The target is an RND transporter from Roseateles, and the sequence used here may be just one domain of it. The binder is an antibody Fv, with residues numbered sequentially along each chain.

Target sequence: MDHAAHAPAASVPAAPAPWTLGELRKIDAAGGKITLKHEEIAHLDMPPMTMGFRLRSPSLLEGRKVGERVRFRVEMQSGGLVVTALELAP

Starting design: VH: EVKLEESGAELVRPGASVTLSCAASGYSSRGSVVHWVKQPPVGGLEWIGTLQIGVGLAAYNQNFKGRATLTADKSSSTAYMELRSLTSEDSAVYYCTRQGVVYGSGSDSFTLYYWGQGTSVTVSS VL: DIQMTQSPSSLSASLGGKVTITCQSSQDDEFDVGWYQHKPGKGPRLLIHYDYNPAPDIPSRFSGSGSGRDYSFSISNLEPEDTATYYCLQYNFESSTFGAGTKLELK

Predicted structure:
């Protein structure tokens, strides 16, 4: 395993997206989408709003229910925004 | 004090295009969300589309998809709507509105809080 | 797409009275509904957000409620300034929908 101290800055893996808080407003399991009423998503310059997001994997929905307060990670990928992690809020 | 200033009245011919502008002052332009709304002379308000300025995401009402394009200049806090292939059915007042957080008892809303004065568009031959 | 069926299309009412306007969503979604006042020559004004919360500086005589697909909005102690058209709105970045509007006239 290479040590980070010897890697060029350009080869350092990007930090994971920060956690964002929200409320789960709709689940479309068949379509692989959710709707979140979310707080500011600072790394995307995105204010609080309610909008839909595609899920990276349907497994992210395991145990989730509409109405839950959640935390999630989201990235801009080709074709739009994708939720990469979704958990109950602490 | 937040202000949205929309561009002036337009008189255009059928088949033409128009570009309306909406400038914000007293409001952070970075990451803002802008909606456009139509008010025809007869009938009610109709949502046209939404633009998230930060990453450039847009969504459109199907009635306007293919004819409307929403853009913005991040540096000037100005949003634009181009509406193409105009007909007399497009004669209306057009509003820009920007979302704001409205705090409530036990829950917050993100809603269409800031409104421009409207831009009148008249399509006639 | 969500449809918001607003009723009635018009109302005539007396000063000091009370009116109620309703909207029904075509879907069982948990989206917020807001209520707007619109007067000629001005942009719409937010009155009620998140179904029942008044917007800043809105008098308590304006109220709202919602259950399931059904939302209602009431104005009590009607004043001459309440002559306007009123709209419900279901908010969504991807597909916001207004009701058809209710024109209120005071006698």
């Amino acid at each position: 395993m290479d040590h980070a101290a010897h890697a060029p800055a350009a080869s350092v893996p990007a930090a994971p997206a920060p956690w964002t808080l929200g409320e789960l407003r709709k689940i479309d399991a068949a379509g692989g989408k959710i709707t979140l009423k979310h707080e500011e998503i600072a790394h995307l310059d995105m204010p609080p709003m309610t909008m839909g997001f595609r899920l990276r994997s349907p497994s992210l929905l395991e145990g989730r229910k509409v109405g839950e307060r959640v935390r999630f990670r989201v990235e801009m990928q080709s074709g739009g925004l994708v939720v990469t992690a979704l958990e109950l809020a602490p | 004090e937040v202000k949205l200033e929309e561009s002036g009245a337009e008189l255009v011919r059928p088949g033409a295009s128009v570009t309306l502008s909406c400038a914000a002052s007293g409001y952070s332009s970075r990451g803002s969300v802008v909606h456009w709304v139509k008010q025809p002379p007869v009938g009610g308000l109709e949502w046209i589309g939404t633009l998230q300025i930060g990453v450039g995401l847009a969504a459109y009402n199907q009635n306007f998809k293919g004819r409307a394009t929403l853009t913005a200049d991040k540096s000037s806090s100005t949003a634009y709507m181009e509406l193409r292939s105009l007909t007399s059915e497009d004669s209306a007042v057009y509003y820009c509105t920007r979302q704001g957080v409205v705090y409530g008892s036990g829950s917050d809303s993100f809603t269409l809080y800031y409104w421009g004065q409207g831009t009148s568009v008249t399509v006639s031959s | 797409d969500i449809q918001m069926t607003q009723s009635p299309s018009s109302l005539s009412a007396s000063l000091g009275g009370k009116v109620t306007i309703t909207c029904q969503s075509s879907q069982d979604d948990e989206f917020d509904v807001g209520w707007y006042q619109h007067k000629p020559g001005k942009g719409p004004r937010l009155l009620i957000h998140y179904d029942y919360n008044p917007a800043p500086d809105i008098p308590s005589r304006f109220s709202g409620s919602g259950s399931g697909r059904d939302y209602s909005f009431s104005i009590s102690n009607l004043e001459p300034e309440d002559t306007a058209t009123y709209y419900c709105l279901q908010y969504n970045f991807e597909s916001s929908t207004f009701g058809a509007g209710t024109k209120l006239e005071l006698k």

The site centers on a largely hydrophobic stretch of the target, from Leu44 through the Asp45 to Pro48 loop and into the Met49 to Gly52 strand. At the start, the heavy chain covers the loop, while the light chain meets the strand and the target's nearby Arg25 and Lys37. All structures and binding effects below are computed, and none is measured. Each design is built on, and compared with, the best so far, called the incumbent.

## Design 1: heavy-chain position 30

Heavy-chain p.Arg30Ile is predicted to be neutral for binding. In CDR-H1, arginine lies against the target's Asp45 and forms a salt bridge with it, whereas isoleucine finds no lasting partner. Heavy-chain Asp108 also loses its backbone hydrogen bond to the target's Lys37, and heavy-chain Phe110 leaves the target's Met49. The salt bridge appears dispensable, perhaps because water competes well for charges at an interface edge.

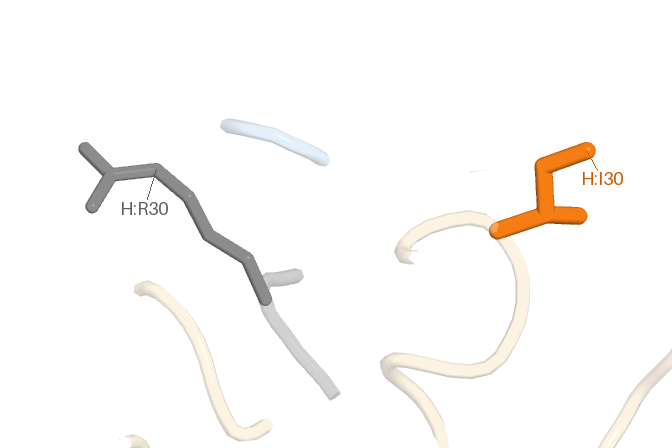
Heavy-chain p.Arg30Ile with the old binder laid onto the new pose, the old side chain gray and the new one orange; target residues, blue in the close-ups, are too distant to appear here. Throughout, dashed lines are the polar contacts of just the one model drawn; the text goes by what most predictions agree on, which may be fewer bonds.

## Design 2: heavy-chain position 30

Heavy-chain p.Arg30Thr leaves predicted affinity about as it is. The short, polar threonine gives up the bridge to the target's Asp45 and only grazes Pro47. Heavy-chain Asp108 again loses its bond to the target's Lys37. Position 30 seems to need neither length nor charge.

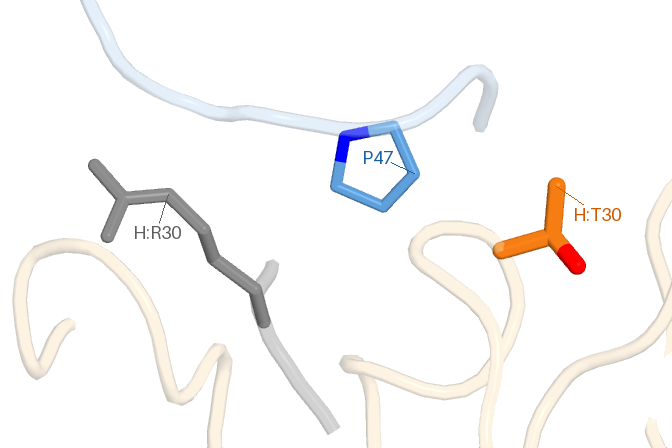
Heavy-chain p.Arg30Thr near the target's Pro47, with the old binder laid onto the new pose.

## Design 3: heavy-chain position 30

With heavy-chain p.Arg30Lys, binding is expected to stay level with the incumbent. Lysine keeps the positive charge but merely brushes the target's Asp45, and heavy-chain Leu57 loses contact with the target's Met76. Conserving a charge does not guarantee conserving its salt bridge. The starting design remains the incumbent.

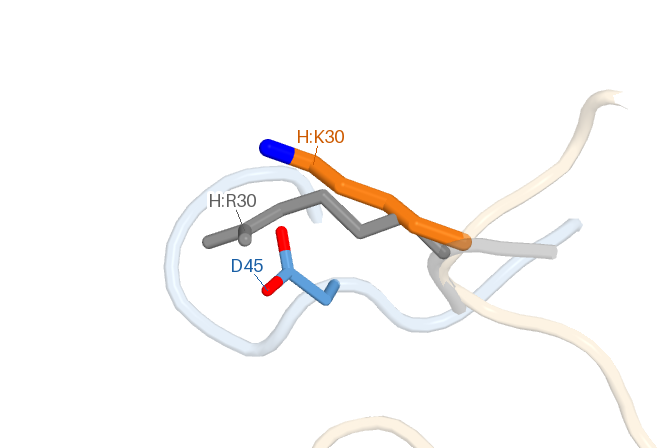
Heavy-chain p.Arg30Lys beside the target's Asp45.

## Design 4: light-chain position 32

The light-chain p.Asp32Asn design is modelled to bind much like the incumbent. This CDR-L1 aspartate pairs with the target's Arg25 and Lys37, while the uncharged asparagine just skims Thr50. Meanwhile, heavy-chain Asp108 trades its backbone hydrogen bond to the target's Lys37 for a salt bridge, which may offset the loss.

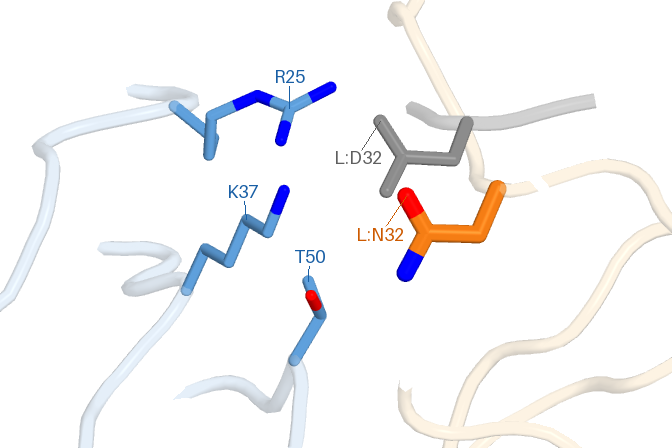
Light-chain p.Asp32Asn with the target's Arg25, Lys37 and Thr50.

## Design 5: light-chain position 93

The predicted effect of light-chain p.Phe93Leu is weaker binding. In CDR-L3, phenylalanine rests on the target's Met49 and Met51, and its backbone hydrogen-bonds to that of Thr50. The leucine design yields no reliable pose, so its contacts cannot be read. Flexible, sulfur-containing methionines pack well against aromatic rings, and a smaller aliphatic group may be a poor replacement.

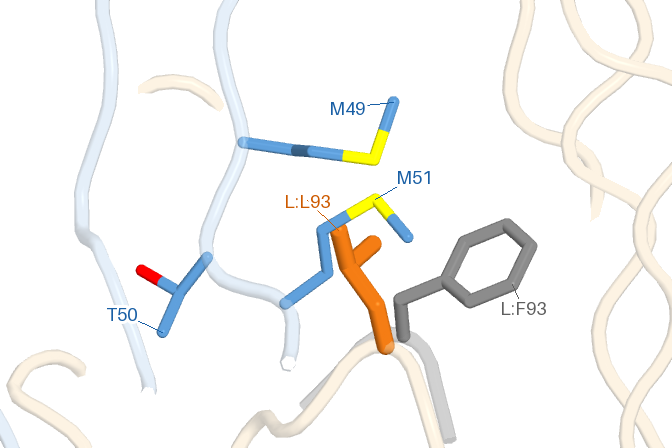
Light-chain p.Phe93Leu laid onto the earlier design's pose, with the target's Met49, Thr50 and Met51.

## Design 6: heavy-chain 54 and light-chain 92

Heavy-chain p.Gly54Ser/light-chain p.Asn92Tyr makes the binder stickier toward the target in the prediction. In CDR-H2, glycine hardly reaches the target's Leu44 and Asp45, but serine hydrogen-bonds to the backbone of both and packs against Asp45. In CDR-L3, asparagine only grazes the target's Thr50, but tyrosine spreads over Thr35, Thr50 and Met51.

Elsewhere, light-chain Tyr50 settles on the target's Lys37 and light-chain Glu94 bonds to the backbone of the target's Gly52, while heavy-chain Asp108 loses its bond to Lys37. Both substitutions turn a marginal contact into a substantial one, so either or both could be responsible. This design becomes the incumbent.

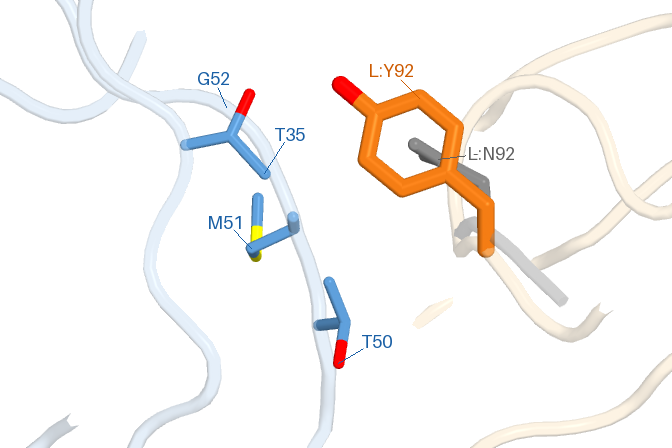
Light-chain p.Asn92Tyr with the target's Thr35, Thr50, Met51 and Gly52.

## Design 7: heavy-chain 33 and light-chain 93

Heavy-chain p.Val33Ile/light-chain p.Phe93Leu is predicted to be strongly unfavorable for binding. The CDR-H1 valine sits on the target's Pro47 and Met49, so both substitutions alter residues touching the same methionine. No trustworthy pose emerges. Leucine at 93 has already been costly alone, so we cannot say whether the larger isoleucine adds any harm.

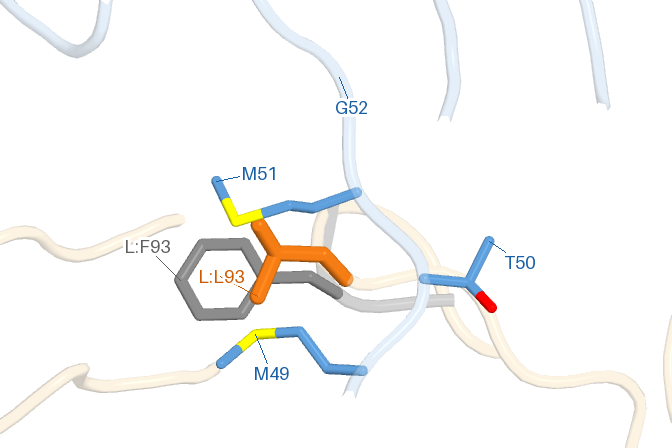
Light-chain p.Phe93Leu laid onto the earlier design's pose, with the target's Met49 through Gly52.

## Design 8: heavy-chain position 31

Heavy-chain p.Gly31Ser leaves computed affinity essentially unchanged. This CDR-H1 glycine lies just within reach of the target's Asp45 and Pro47, and serine packs against Asp45. There is room for a small side chain, but the added contact brings no evident benefit, and it is not carried forward.

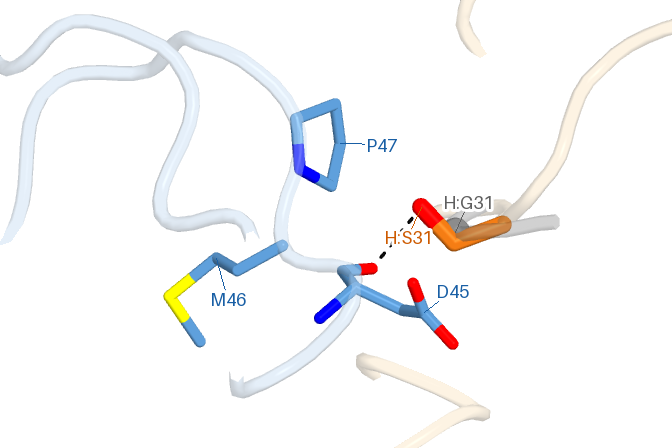
Heavy-chain p.Gly31Ser with the target's Asp45, Met46 and Pro47.

## Design 9: light-chain positions 92 and 93

With light-chain p.Tyr92Asp/p.Phe93Leu, binding is expected to fall far below that of the incumbent. The pair removes the neighboring rings that cover the target's Thr35, Met49, Thr50 and Met51, and the model cannot place the binder with confidence. A carboxylate would plausibly be unwelcome on this uncharged surface, but its effect cannot be separated from the leucine's.

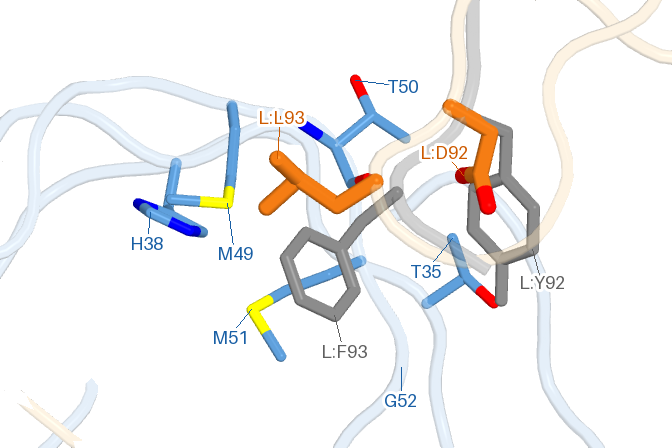
Light-chain p.Tyr92Asp/p.Phe93Leu laid onto the earlier design's pose, with the target's Thr35, His38 and Met49 through Gly52.

## Design 10: light-chain position 92

The light-chain p.Tyr92Thr design is predicted to bind about as tightly as the incumbent. Of the tyrosine's target partners, Thr35, Thr50 and Met51, threonine keeps only Thr50, although light-chain Glu94 now packs on Met51. A ring is apparently optional here, perhaps because a neighbor can cover some of the vacated surface. The incumbent keeps tyrosine.

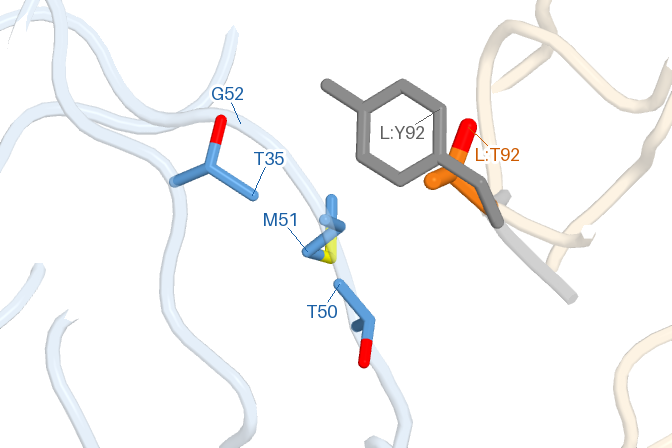
Light-chain p.Tyr92Thr with the target's Thr35, Thr50, Met51 and Gly52.

## Design 11: light-chain position 93

The likely effect of light-chain p.Phe93Leu, now made alone on the new incumbent, is much weaker predicted binding. Once more, replacing the ring that lies on the target's Met49 and Met51 leaves the pose uncertain. The substitutions from design 6 do not make up for it, and leucine alone could account for the losses in designs 7 and 9.

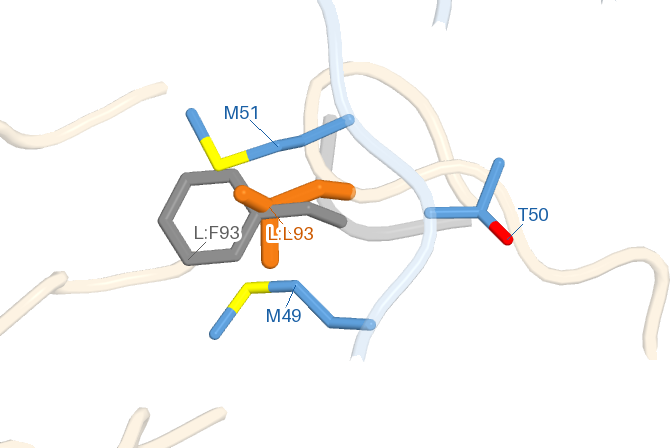
Light-chain p.Phe93Leu with the target's Met49, Thr50 and Met51.

## Design 12: heavy-chain 31 and light-chain 91

Heavy-chain p.Gly31Arg/light-chain p.Tyr91Trp renders the modelled binder no more or less sticky. Arginine makes no persistent contact where glycine brushed the target's Asp45 and Pro47. In CDR-L3, tryptophan packs on the target's Met49 just as tyrosine does. The added bulk reaches no new partner, which may explain the level result.

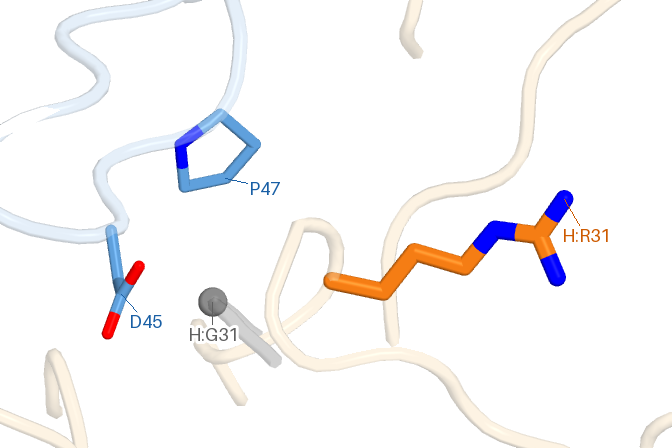
Heavy-chain p.Gly31Arg with the target's Asp45 and Pro47.

## Design 13: light-chain position 30

Light-chain p.Glu30Gly is computed to be neutral for binding. This CDR-L1 residue hydrogen-bonds to the target's Arg25 through its backbone, so glycine can do the same. Heavy-chain contacts shift: Val101 takes over the target's Pro48 from Phe110, Val33 leaves the target's Pro47, and Gln52 loses its bond to the target's Asp45. The glutamate side chain seems to contribute little overall.

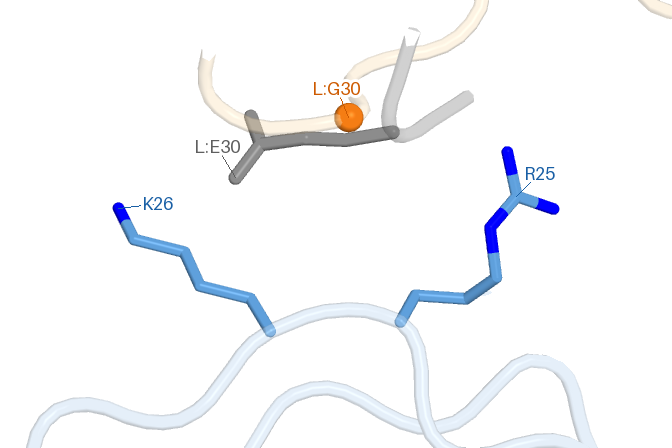
Light-chain p.Glu30Gly with the target's Arg25 and Lys26.

## Design 14: heavy-chain 31 and light-chain 93

Heavy-chain p.Gly31Arg/light-chain p.Phe93Leu weakens predicted affinity. This time arginine forms a salt bridge with the target's Glu40 and packs on Pro47, and heavy-chain Val55 gains the target's Met46. Leucine keeps the phenylalanine's contacts with the target's Met49, Thr50 and Met51. However, heavy-chain Gln52 and light-chain Glu94 lose their hydrogen bonds to the target backbone, at Asp45 and Gly52 respectively. Given its earlier showing, leucine is the likelier culprit: touching the same residues need not mean fitting them equally well.

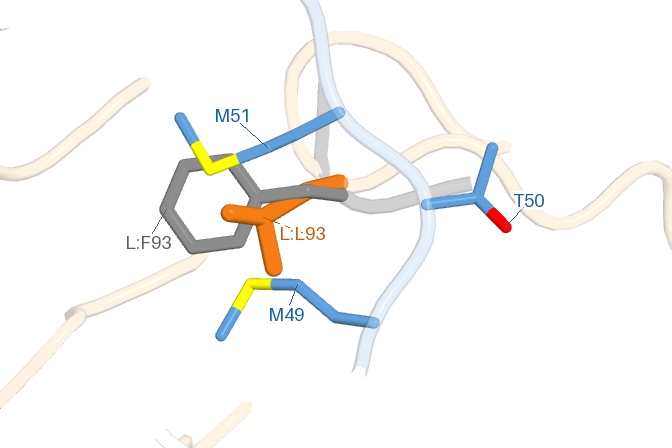
Light-chain p.Phe93Leu with the target's Met49, Thr50 and Met51.

## Design 15: heavy-chain position 52

With heavy-chain p.Gln52Asn, binding is expected to stay roughly level. The CDR-H2 glutamine packs on the target's Met46 and hydrogen-bonds to the backbone of Asp45, and the shorter asparagine keeps only the packing. Light-chain Glu94 also loses its bond to the target's Gly52. Neither hydrogen bond appears essential.

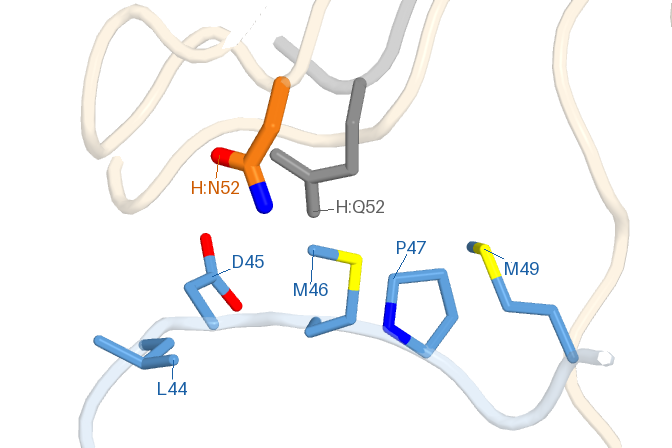
Heavy-chain p.Gln52Asn with the target's Leu44 through Pro47 and Met49.

## Design 16: heavy-chain position 52

The heavy-chain p.Gln52Val design is predicted to bind the target far more tightly. Valine also forgoes the hydrogen bond to the target's Asp45, but it packs on Met49 as well as Met46. Heavy-chain Gln99 gains the target's Pro47, while heavy-chain Phe110 leaves Pro48.

Asparagine has shown that shortening the side chain is not enough. The likely lesson is that a position between methionines prefers a compact hydrocarbon to an amide, which is costly to strip of water. This design becomes the incumbent.

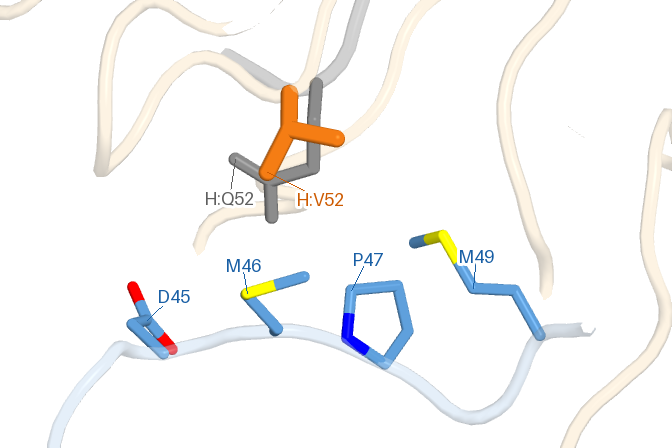
Heavy-chain p.Gln52Val with the target's Asp45, Met46, Pro47 and Met49.

## Design 17: heavy-chain 108 and light-chain 93

The predicted effect of heavy-chain p.Asp108Ser/light-chain p.Phe93Leu is much weaker binding. In the incumbent, the CDR-H3 aspartate has no stable target partner, and serine only skims the target's Lys37. Leucine again preserves the contacts with the target's Met49 through Met51.

Heavy-chain Arg30 and Gly31 gain a salt bridge and a backbone hydrogen bond, respectively, to the target's Asp45, and heavy-chain Phe110 replaces Gln99 on the target's Pro47. These contacts do not explain the large drop. It fits the pattern for leucine at 93, though serine may contribute.

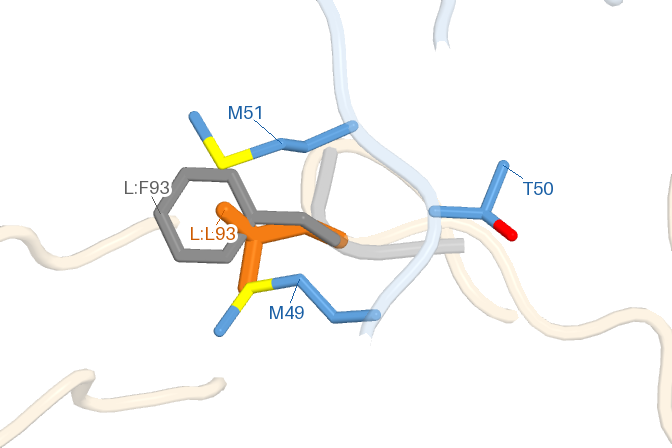
Light-chain p.Phe93Leu with the target's Met49, Thr50 and Met51.

## Design 18: heavy-chain positions 55 and 108

Heavy-chain p.Val55Leu/p.Asp108Ser makes the binder less sticky in the prediction. The CDR-H2 valine packs on the target's Leu44, and leucine extends to Leu81 as well, but heavy-chain Leu57 loses that same partner. Serine makes only glancing contact with the target's Lys37, Glu39 and Pro48. Heavy-chain Arg30 gains a salt bridge to the target's Asp45, and heavy-chain Gln99 bonds to the backbone of the target's Pro48. The larger leucine may crowd its neighbor, or the aspartate may matter indirectly; neither substitution is tested alone.

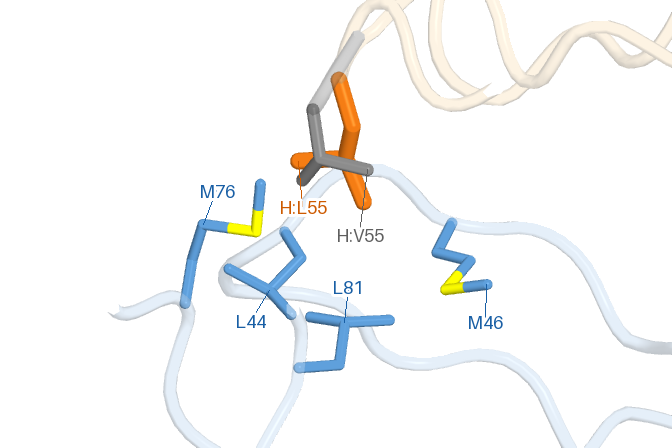
Heavy-chain p.Val55Leu with the target's Leu44, Met46, Met76 and Leu81.

## What this target wants

Design 16 is the best overall, carrying heavy-chain p.Gln52Val/p.Gly54Ser and light-chain p.Asn92Tyr. It is predicted to bind far better than the starting design, with a moderately confident modelled interface.

Final design: VH: EVKLEESGAELVRPGASVTLSCAASGYSSRGSVVHWVKQPPVGGLEWIGTLVISVGLAAYNQNFKGRATLTADKSSSTAYMELRSLTSEDSAVYYCTRQGVVYGSGSDSFTLYYWGQGTSVTVSS VL: DIQMTQSPSSLSASLGGKVTITCQSSQDDEFDVGWYQHKPGKGPRLLIHYDYNPAPDIPSRFSGSGSGRDYSFSISNLEPEDTATYYCLQYYFESSTFGAGTKLELK

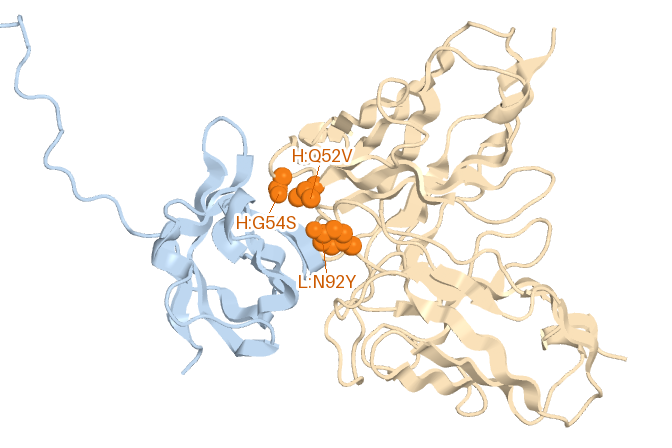
The whole final complex, with the target pale blue, the binder pale orange and side chains that differ from the start as orange spheres.

Above all, the predictions favor well-fitted nonpolar contact with the target's methionines: a compact hydrophobic residue at heavy-chain 52 against Met46 and Met49, and phenylalanine at light-chain 93 against Met49 and Met51. They also favor, as a pair, serine at heavy-chain 54, bonding to the target's Leu44 backbone, and tyrosine at light-chain 92, over the target's Thr35, Thr50 and Met51. Threonine serves about as well at 92.

Around this core, heavy-chain Val33, Val55 and Leu57 cover the target's Pro47, Leu44 and Leu81, respectively. Light-chain Asp29 pairs with the target's Lys26, and light-chain Asp32 with its Arg25 and Lys37. The salt bridges that are tested appear negotiable, and position 30 of either chain, heavy-chain 31 and light-chain 32 tolerate change without predicted gain.

The predictions argue most consistently against leucine at light-chain 93. They also disfavor an amide at heavy-chain 52 relative to valine, and the combination of heavy-chain Leu55 with Ser108.